An antibody Fv against a Dyadobacter response regulator

Target sequence: MNEFLMRQVEIYLADDDEDDRLFLREAITSIIPGITIIEAMDGQDLVDLISRKNESRNLTLILVDMNMPRLNGLEAISIIKSKPELKNIPALMVSTSQDASLKKQAYQLGISTFITKPTTMDGYEDIARGIKICFVDQFIAGQDSSF

Starting heavy-chain and light-chain variable domains: VH: QVQLQQSGADLVRPGASVKLSCTASGFSIKSYFLHWVKQRPEQGLEWIGRIDERKGDIKYAPKFQDKATLTADTSSNTAYLQLSSLTSEDTAVYYCGRDNSIDSWGQGTTLTVSS VL: DIVMTQSQKLMSTSVGDRVSITCKASQIIYELVAWYQQKPGQSPKPLIYLVSFRQTGVPDRFTGSGSGTDFTLTINNVQSDDLADYFCLQVYQEPRTFGAGTKLELK

This is the structural model for those sequences.
């Protein structure tokens, strides 16, 4: 049952830095095994990939870096939120910035969570644990109760 | 430091063709949108098109579809705008710019078409 | 093509004033608008994107607001250095389209 439900979970992971994207993928795979990770190399790649998804009953999440070429994270999310079929997908933004004004504006744009980019592997694993607790475990519990 | 350096001013005759250049530093044109914009004093700013080297995709505004050709040479980190069959309507300043919201602009190239 | 209309072509102001420059899109473009400043003989300078996000180095007296089709650039406490042309740009779809511009000049 849980293995089947975990296959219904997908995370779009967008970051143009190959090392940061690798660290996030490794942390997510370790903490939340069995889910699908779809990697995007920048904001335009993210928009292209997520626009091709079918209307599945999967849990879909976006984990997106702020600074990316072609479309930055905020621009990519604004385009995604403009599409009725995609606008309800939770988007978690990862950034090195701690600017409170930027965070406020990002939340007004529809970002679900603003995450400070860690400097250690333990920090990346903490992000993955947060995703598990706040989204994946809730999805699994909701499927059990919905019959 | 992000910079876009454009080729110098050019004076050409009607009917000729011209190729304007835009050389990037501080980033790779392979990774970013590169736009071209035309400006005339009475006509304002007009988007000509953009090249997306990562996707291998080029888009043109309809009015420039038969006038402009966008190319890029990633080895020299240089984008090009070729304008054909020049007329006095092509006399303008031409800018290159990068990324979705055009967050960096070249200094502009003045093109004069005169008989 | 999406038309971006800046209904005021010229605005006269004084140093210290608050000025609002408007831009209206011919269809919904959500938050996908940018603003630029241009002085004579210079290339456009990026000011704001996504309605309200200031570009690096832009003073906080420049603010953006609006949604959907109606957008506003507001300049608080106008300085003499702010006397320029101002353009909006929609980045929702291609072809990208600019407003015709609003010139801000001293009374």
């Amino acid at each position: 049952m849980n293995e089947f439900l975990m296959r219904q979970v997908e995370i779009y992971l967008a970051d143009d830095d190959e090392d940061d994207r690798l660290f996030l993928r490794e942390a997510i795979t370790s903490i939340i095994p069995g889910i699908t990770i779809i990697e995007a190399m920048d904001g335009q790649d993210l928009v292209d990939l997520i626009s091709r998804k079918n209307e599945s009953r999967n849990l879909t999440l976006i984990l997106v870096d702020m600074n990316m070429p072609r479309l930055n994270g905020l621009e990519a999310i604004s385009i995604i939120k403009s599409k009725p079929e995609l606008k309800n997908i939770p988007a978690l933004m990862v950034s090195t910035s701690q600017d409170a004004s930027l965070k406020k504006q990002a939340y007004q744009l529809g970002i679900s969570t603003f995450i400070t980019k860690p400097t250690t592997m333990d920090g990346y694993e903490d992000i993955a644990r947060g995703i598990k607790i706040c989204f994946v475990d809730q999805f699994i519990a909701g499927q059990d109760s919905s019959f | 430091q992000v910079q876009l350096q454009q080729s110098g001013a050019d004076l050409v005759r009607p009917g000729a063709s011209v190729k304007l250049s835009c050389t990037a530093s501080g980033f790779s044109i392979k990774s970013y949108f590169l736009h071209w914009v035309k400006q005339r004093p009475e006509q304002g700013l007009e988007w000509i098109g953009r090249i997306d080297e990562r996707k291998g995709d080029i888009k043109y505004a309809p009015k420039f579809q038969d006038k402009a050709t966008l190319t890029a040479d990633t080895s020299s980190n240089t984008a090009y705008l070729q304008l054909s069959s020049l007329t006095s309507e092509d006399t303008a300043v031409y800018y290159c710019g990068r990324d979705n919201s055009i967050d960096s602009w070249g200094q502009g190239t003045t093109l004069t078409v005169s008989s | 093509d999406i038309v971006m209309t800046q209904s005021q072509k010229l605005m006269s102001t004084s140093v210290g004033d608050r000025v609002s420059i408007t831009c209206k899109a011919s269809q919904i473009i959500y938050e996908l608008v940018a603003w630029y400043q241009q002085k004579p003989g210079q290339s456009p300078k990026p000011l704001i994107y996504l309605v309200s996000f200031r570009q690096t180095g832009v003073p906080d007296r420049f603010t953006g607001s609006g949604s959907g089709t109606d957008f506003t650039l507001t300049i608080n406490n106008v300085q003499s250095d702010d006397l320029a042309d101002y353009f909006c740009l929609q980045v929702y779809q291609e072809p990208r389209t600019f407003g015709a511009g609003t010139k801000l000049e001293l009374k």

The site on the response regulator combined a loop, containing Pro69, Arg70 and Leu71, with a helical surface bearing Leu74, Glu75, Ile79, Gln105 and Leu109. The heavy chain mainly faced the loop and the light chain the helices. All structures and changes in binding were predicted, not measured. Numbering is sequential along each chain, and each step mutated the incumbent, the best design so far.

The first variant, heavy-chain p.Tyr32Asp + light-chain p.Leu32Ile, was predicted to be far less able to bind. The new aspartate still packed on target Pro69 and hydrogen-bonded to the target Arg70 backbone, but heavy-chain Asp99 lost its hold there. The isoleucine only grazed target Ile79, against which leucine had packed. The new bond seemingly just replaced an old one while packing suffered.

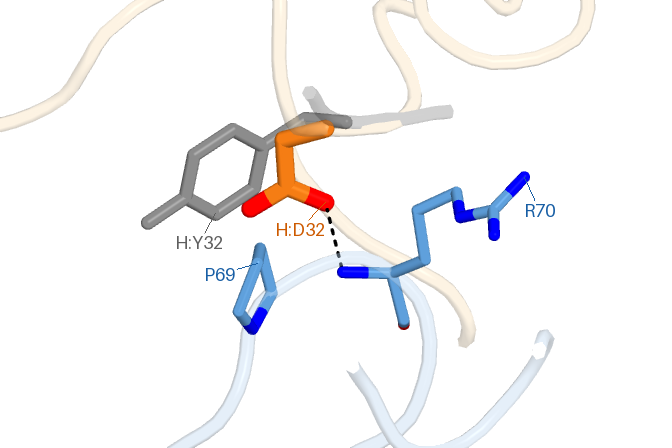
Heavy-chain p.Tyr32Asp beside target Pro69 and Arg70, with the old side chain gray, the new one orange and target residues blue. Only one of the repeated predictions is pictured each time, with dashes for its possible hydrogen bonds; the text follows the consensus of the predictions, so the two can differ.

For predicted binding, heavy-chain p.Tyr32Ser + p.Lys55Leu + p.Asn100Gly with light-chain p.Tyr30Asn was severely detrimental. No reliable complex emerged. The original residues had contacted target Pro69, Asp48, the Arg70 to Glu75 stretch and Ser82, respectively, so several supports may have weakened together.

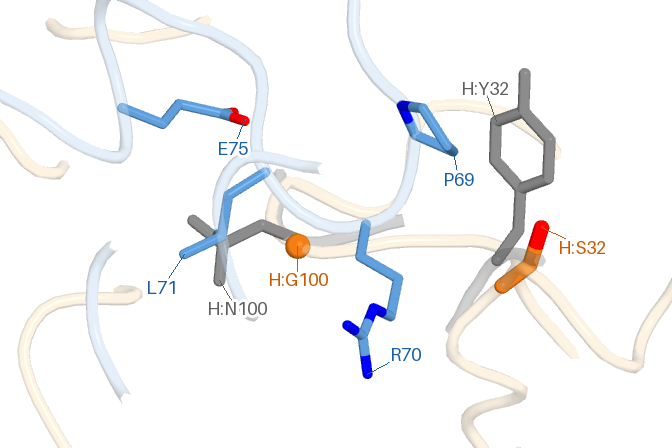
Heavy-chain p.Asn100Gly + p.Tyr32Ser with target Pro69, Arg70, Leu71 and Glu75.

Heavy-chain p.Lys55Ala + light-chain p.Tyr30Ile was expected to associate more readily, and became the incumbent. Alanine gave up a salt bridge to target Asp48, while isoleucine kept the tyrosine's contact with target Ser82 and also reached Ile79. The added hydrophobic packing may have outweighed the ion pair, which often contributes little when exposed to water.

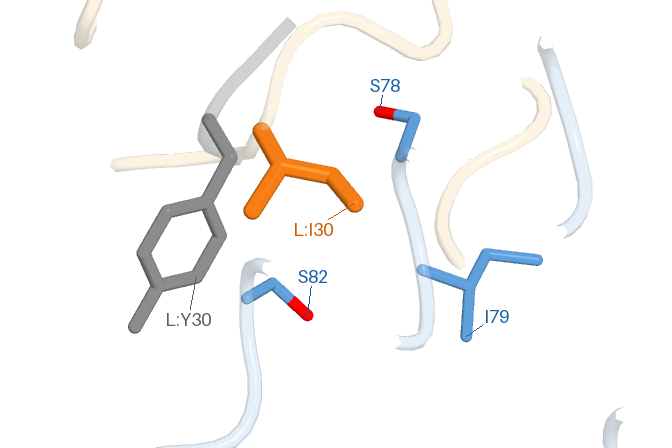
Light-chain p.Tyr30Ile with target Ser78, Ile79 and Ser82.

Modelled binding was greatly impaired by heavy-chain p.Ser31Thr + p.Phe33Tyr + p.Ser101Asn with light-chain p.Tyr49Arg. Heavy-chain Tyr33 gained a hydrogen bond to target Gln44, but Thr31 loosened from target Pro69. Target Glu75 lost both the serine's hydrogen bond and the light-chain tyrosine's packing, and the arginine formed no salt bridge in return. Heavy-chain Asn100 also lost its backbone bond to target Arg70.

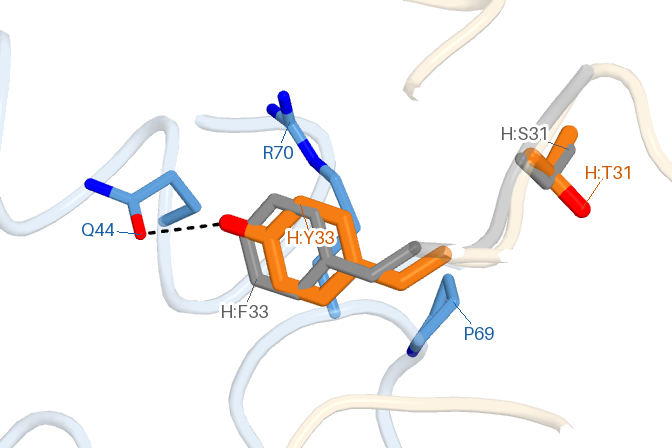
Heavy-chain p.Phe33Tyr + p.Ser31Thr with target Gln44, Pro69 and Arg70.

Light-chain p.Ser52Pro + p.Phe53Asn, in CDR-L2, was computed to leave the antibody less able to bind. Proline dropped the serine's backbone hydrogen bond to target Gln105. Asparagine still touched that glutamine but lost the phenyl ring's packing on target Leu74 and Leu102, a greasy patch presumably ill suited to a polar amide.

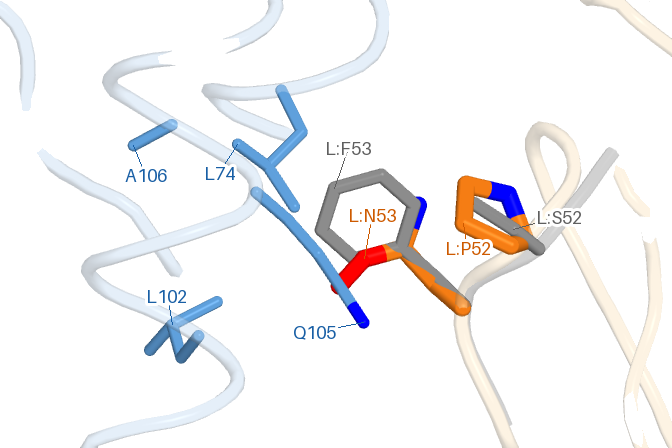
Light-chain p.Phe53Asn + p.Ser52Pro with target Leu74, Leu102, Gln105 and Ala106.

Heavy-chain p.Asp99Val + p.Ser101Arg with light-chain p.Leu50Ile + p.Ser52Glu was highly detrimental to predicted binding. The complex could not be placed with confidence. Valine could not reproduce the aspartate's hydrogen bond to the target Arg70 backbone, and arginine may have been too bulky for the serine's place beside target Glu75. The light-chain mutations also put contacts with target Leu74 and Gln105 at risk.

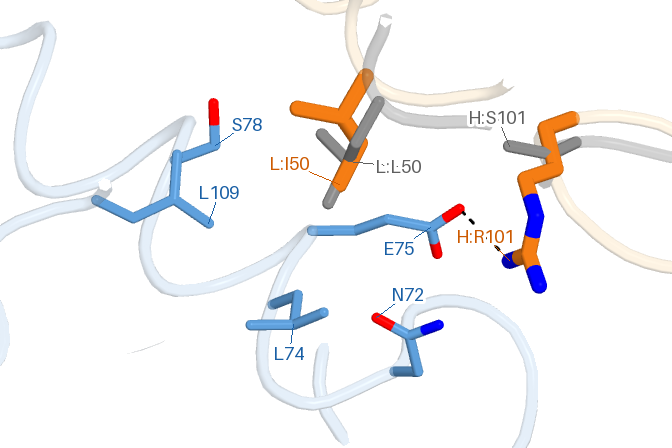
Light-chain p.Leu50Ile + heavy-chain p.Ser101Arg with target Asn72, Leu74, Glu75, Ser78 and Leu109.

The variant carrying heavy-chain p.Tyr32Asn + p.Ser101Thr and light-chain p.Leu32Thr + p.Tyr49Phe was expected to associate less readily. Heavy-chain Thr101 preserved the hydrogen bond to target Glu75, and light-chain Phe49 added packing on target Leu74. However, heavy-chain Asn32 merely brushed target Pro69, and light-chain Thr32 and Ile30 both lost target Ile79. These nonpolar losses probably outweighed the gain.

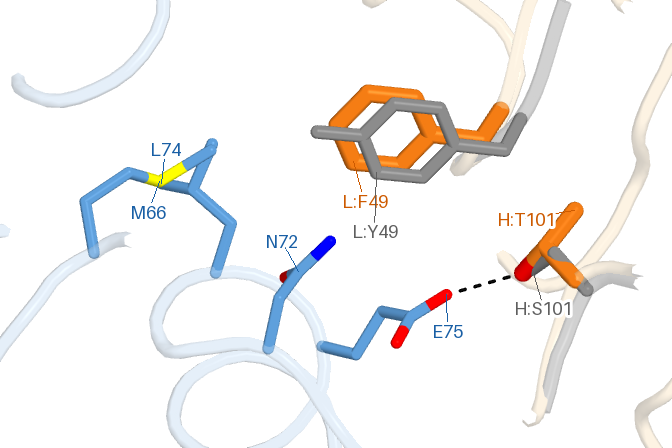
Light-chain p.Tyr49Phe + heavy-chain p.Ser101Thr with target Met66, Asn72, Leu74 and Glu75.

Predicted binding fell sharply with heavy-chain p.Asp52Glu + p.Ser101Gly. The longer acid retained the salt bridge to target Arg70, although heavy-chain Arg54 no longer packed there. Glycine removed the hydroxyl that had bonded to target Glu75, and heavy-chain Asn100 lost its bond to the same carboxylate. Depriving that charge of both donors was a plausible cause.

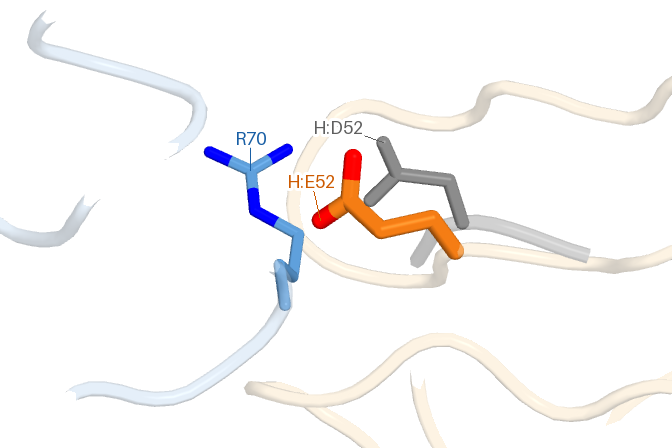
Heavy-chain p.Asp52Glu beside target Arg70.

Heavy-chain p.Asp52Asn with light-chain p.Glu31Asp + p.Leu50Gly + p.Ser52Asp was predicted to leave the antibody much less able to bind. No dependable binding geometry was found. The mutations neutralized the salt-bridge partner of target Arg70 and deleted the leucine side chain that had covered target Leu74 and Glu75, either of which could have been costly.

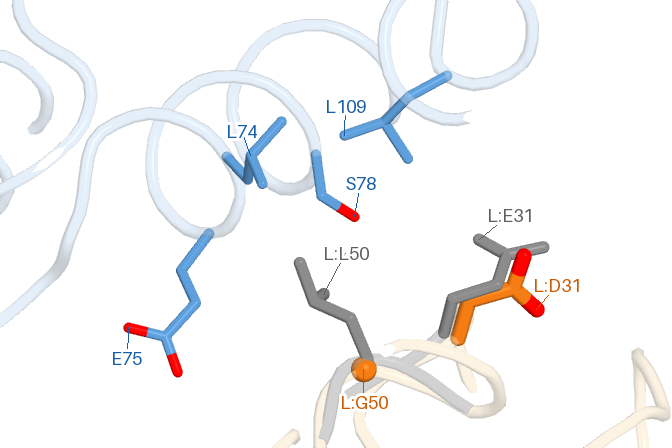
Light-chain p.Leu50Gly + p.Glu31Asp, overlaid on the incumbent's pose, with target Leu74, Glu75, Ser78 and Leu109.

As far as modelled binding went, light-chain p.Glu31Pro + p.Leu32Phe + p.Ser52Ala + p.Phe53Val was beneficial, and it was carried forward. Proline packed on target Leu109, replacing a glutamate that had scarcely met the target. Phenylalanine spread beyond target Ile79 to Ser78 and Ser82, while light-chain Ile30 lost its contacts. Alanine surrendered the bond to target Gln105, and valine lost target Leu102 but held Leu74 and Gln105. Light-chain Leu50 also reached target Leu109, and light-chain Arg54 bonded to target Ser101. Broader nonpolar coverage of the helices was a likely explanation, though no single mutation could be credited.

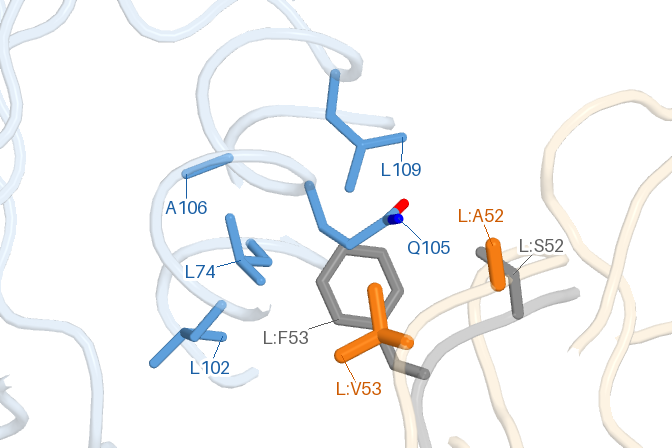
Light-chain p.Phe53Val + p.Ser52Ala with target Leu74, Leu102, Gln105, Ala106 and Leu109.

Heavy-chain p.Tyr32Ile + p.Ser101Val with light-chain p.Pro31His + p.Phe32Tyr was expected to associate far less readily than the new incumbent. Its placement was too uncertain to assign contacts. Valine had no hydroxyl to offer target Glu75, and more polar side chains replaced those packed on target Leu109 and Ile79.

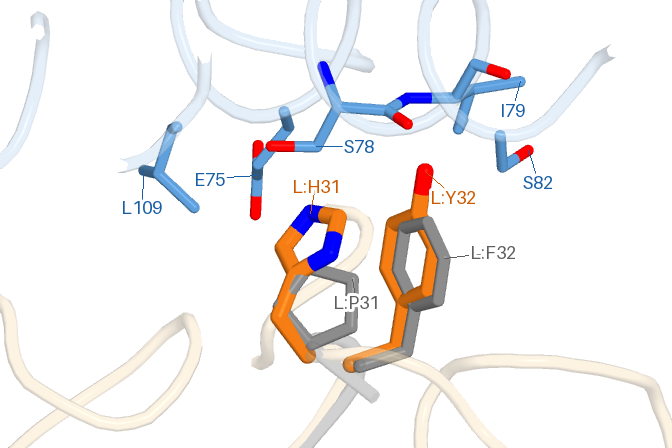
Light-chain p.Phe32Tyr + p.Pro31His, overlaid on the incumbent's pose, with target Glu75, Ser78, Ile79, Ser82 and Leu109.

Computed binding was heavily impaired by heavy-chain p.Tyr32Asn + p.Arg54Val with light-chain p.Pro31Gly + p.Val53Thr. Asparagine again loosened from target Pro69, valine forfeited the salt bridge to target Asp42, and glycine left target Leu109. Threonine, although shaped like valine, barely reached target Leu74 and Gln105, suggesting that its hydroxyl suited this patch poorly.

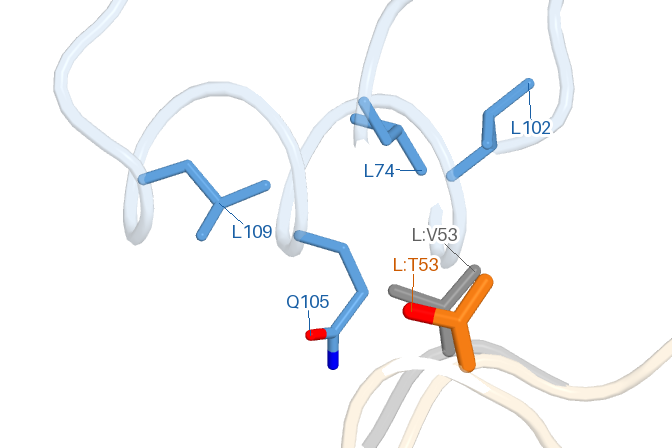
Light-chain p.Val53Thr with target Leu74, Leu102, Gln105 and Leu109.

Heavy-chain p.Arg54Lys + p.Asn100Asp was predicted to leave the antibody less able to bind. Lysine reproduced the arginine's contacts, including the bridge to target Asp42. Aspartate kept the backbone bond to target Arg70, but put a negative charge beside target Glu75, where asparagine had donated a hydrogen bond. That repulsion seemed the likelier cause.

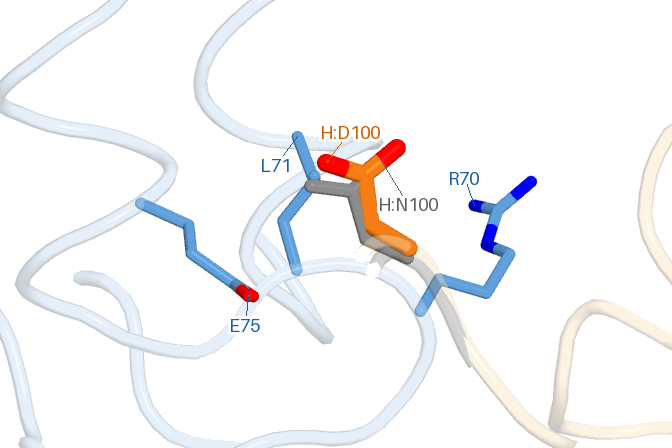
Heavy-chain p.Asn100Asp with target Arg70, Leu71 and Glu75.

For expected binding, heavy-chain p.Ser31Asn + p.Tyr32Glu + p.Asp52Tyr with light-chain p.Pro31Gln was strongly detrimental. Heavy-chain Glu32 gained a bond to the target Arg70 backbone, but Tyr52 could only pack on that arginine, and heavy-chain Arg54 lost target Asp42. Both salt bridges were thus gone. The asparagine and glutamine also loosened from target Pro69 and Leu109, respectively.

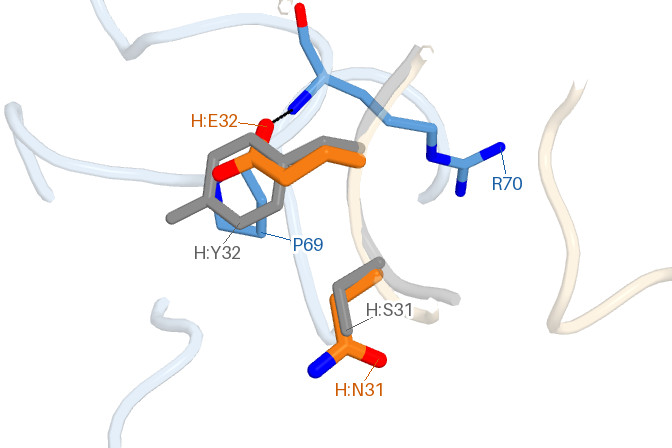
Heavy-chain p.Ser31Asn + p.Tyr32Glu with target Pro69 and Arg70.

The variant with heavy-chain p.Ser31Ala + p.Asp52Trp and light-chain p.Phe32Ser + p.Leu50Glu was computed to associate much less readily. It yielded no trustworthy structure. Target Arg70 was denied its salt-bridge partner, target Ile79 its aromatic cover, and an acid replaced the leucine beside target Glu75, all plausible liabilities.

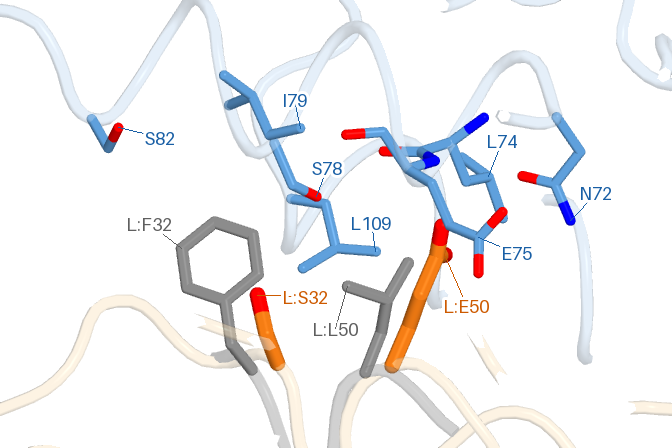
Light-chain p.Leu50Glu + p.Phe32Ser, overlaid on the incumbent's pose, with target Asn72, Leu74, Glu75, Ser78, Ile79, Ser82 and Leu109.

Predicted binding was greatly impaired by heavy-chain p.Asp99Tyr + p.Asn100Lys, in CDR-H3. Tyrosine bonded to the backbone of target Met68 instead of Arg70. Lysine packed on target Leu71 and Ile79, but lost the asparagine's bonds to target Arg70 and Glu75 and formed no salt bridge. The larger side chains apparently disrupted a closely fitted hydrogen-bond network.

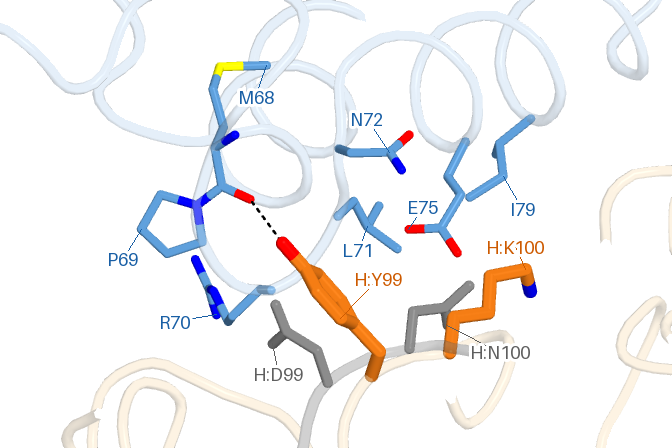
Heavy-chain p.Asp99Tyr + p.Asn100Lys with target Met68, Pro69, Arg70, Leu71, Asn72, Glu75 and Ile79.

The best design carried heavy-chain p.Lys55Ala and light-chain p.Tyr30Ile + p.Glu31Pro + p.Leu32Phe + p.Ser52Ala + p.Phe53Val. It was predicted to bind better than the start, with a confidently modelled interface.

Final sequences: VH: QVQLQQSGADLVRPGASVKLSCTASGFSIKSYFLHWVKQRPEQGLEWIGRIDERAGDIKYAPKFQDKATLTADTSSNTAYLQLSSLTSEDTAVYYCGRDNSIDSWGQGTTLTVSS VL: DIVMTQSQKLMSTSVGDRVSITCKASQIIIPFVAWYQQKPGQSPKPLIYLVAVRQTGVPDRFTGSGSGTDFTLTINNVQSDDLADYFCLQVYQEPRTFGAGTKLELK

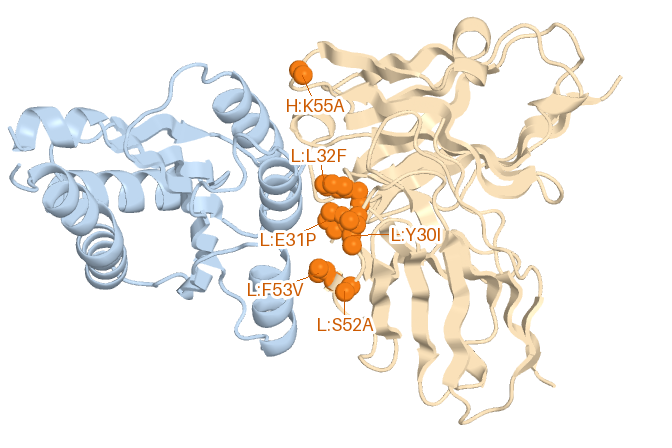
The final complex, with the target pale blue, the antibody pale orange and side chains differing from the start as orange spheres.

Because mutations always came in groups, the preferences of individual positions remained inferences. On the heavy chain, the predictions favored keeping acidic Asp52 against target Arg70, Asp99 and Asn100 on that arginine's backbone, a positive charge at position 54 toward target Asp42, and Tyr32 on target Pro69. Target Glu75 appeared best served by small neutral donors, heavy-chain Asn100 and Ser101.

On the light chain, the predictions favored nonpolar side chains: Pro31 against target Leu109, Phe32 over target Ile79, and Leu50 and Val53 on target Leu74. The bridge to target Asp48 and the hydrogen bond to target Gln105 appeared dispensable. The changes to avoid were acids beside target Glu75, loss of its donors, bulky residues in CDR-H3, and polar residues or glycine over the hydrophobic face of the helices.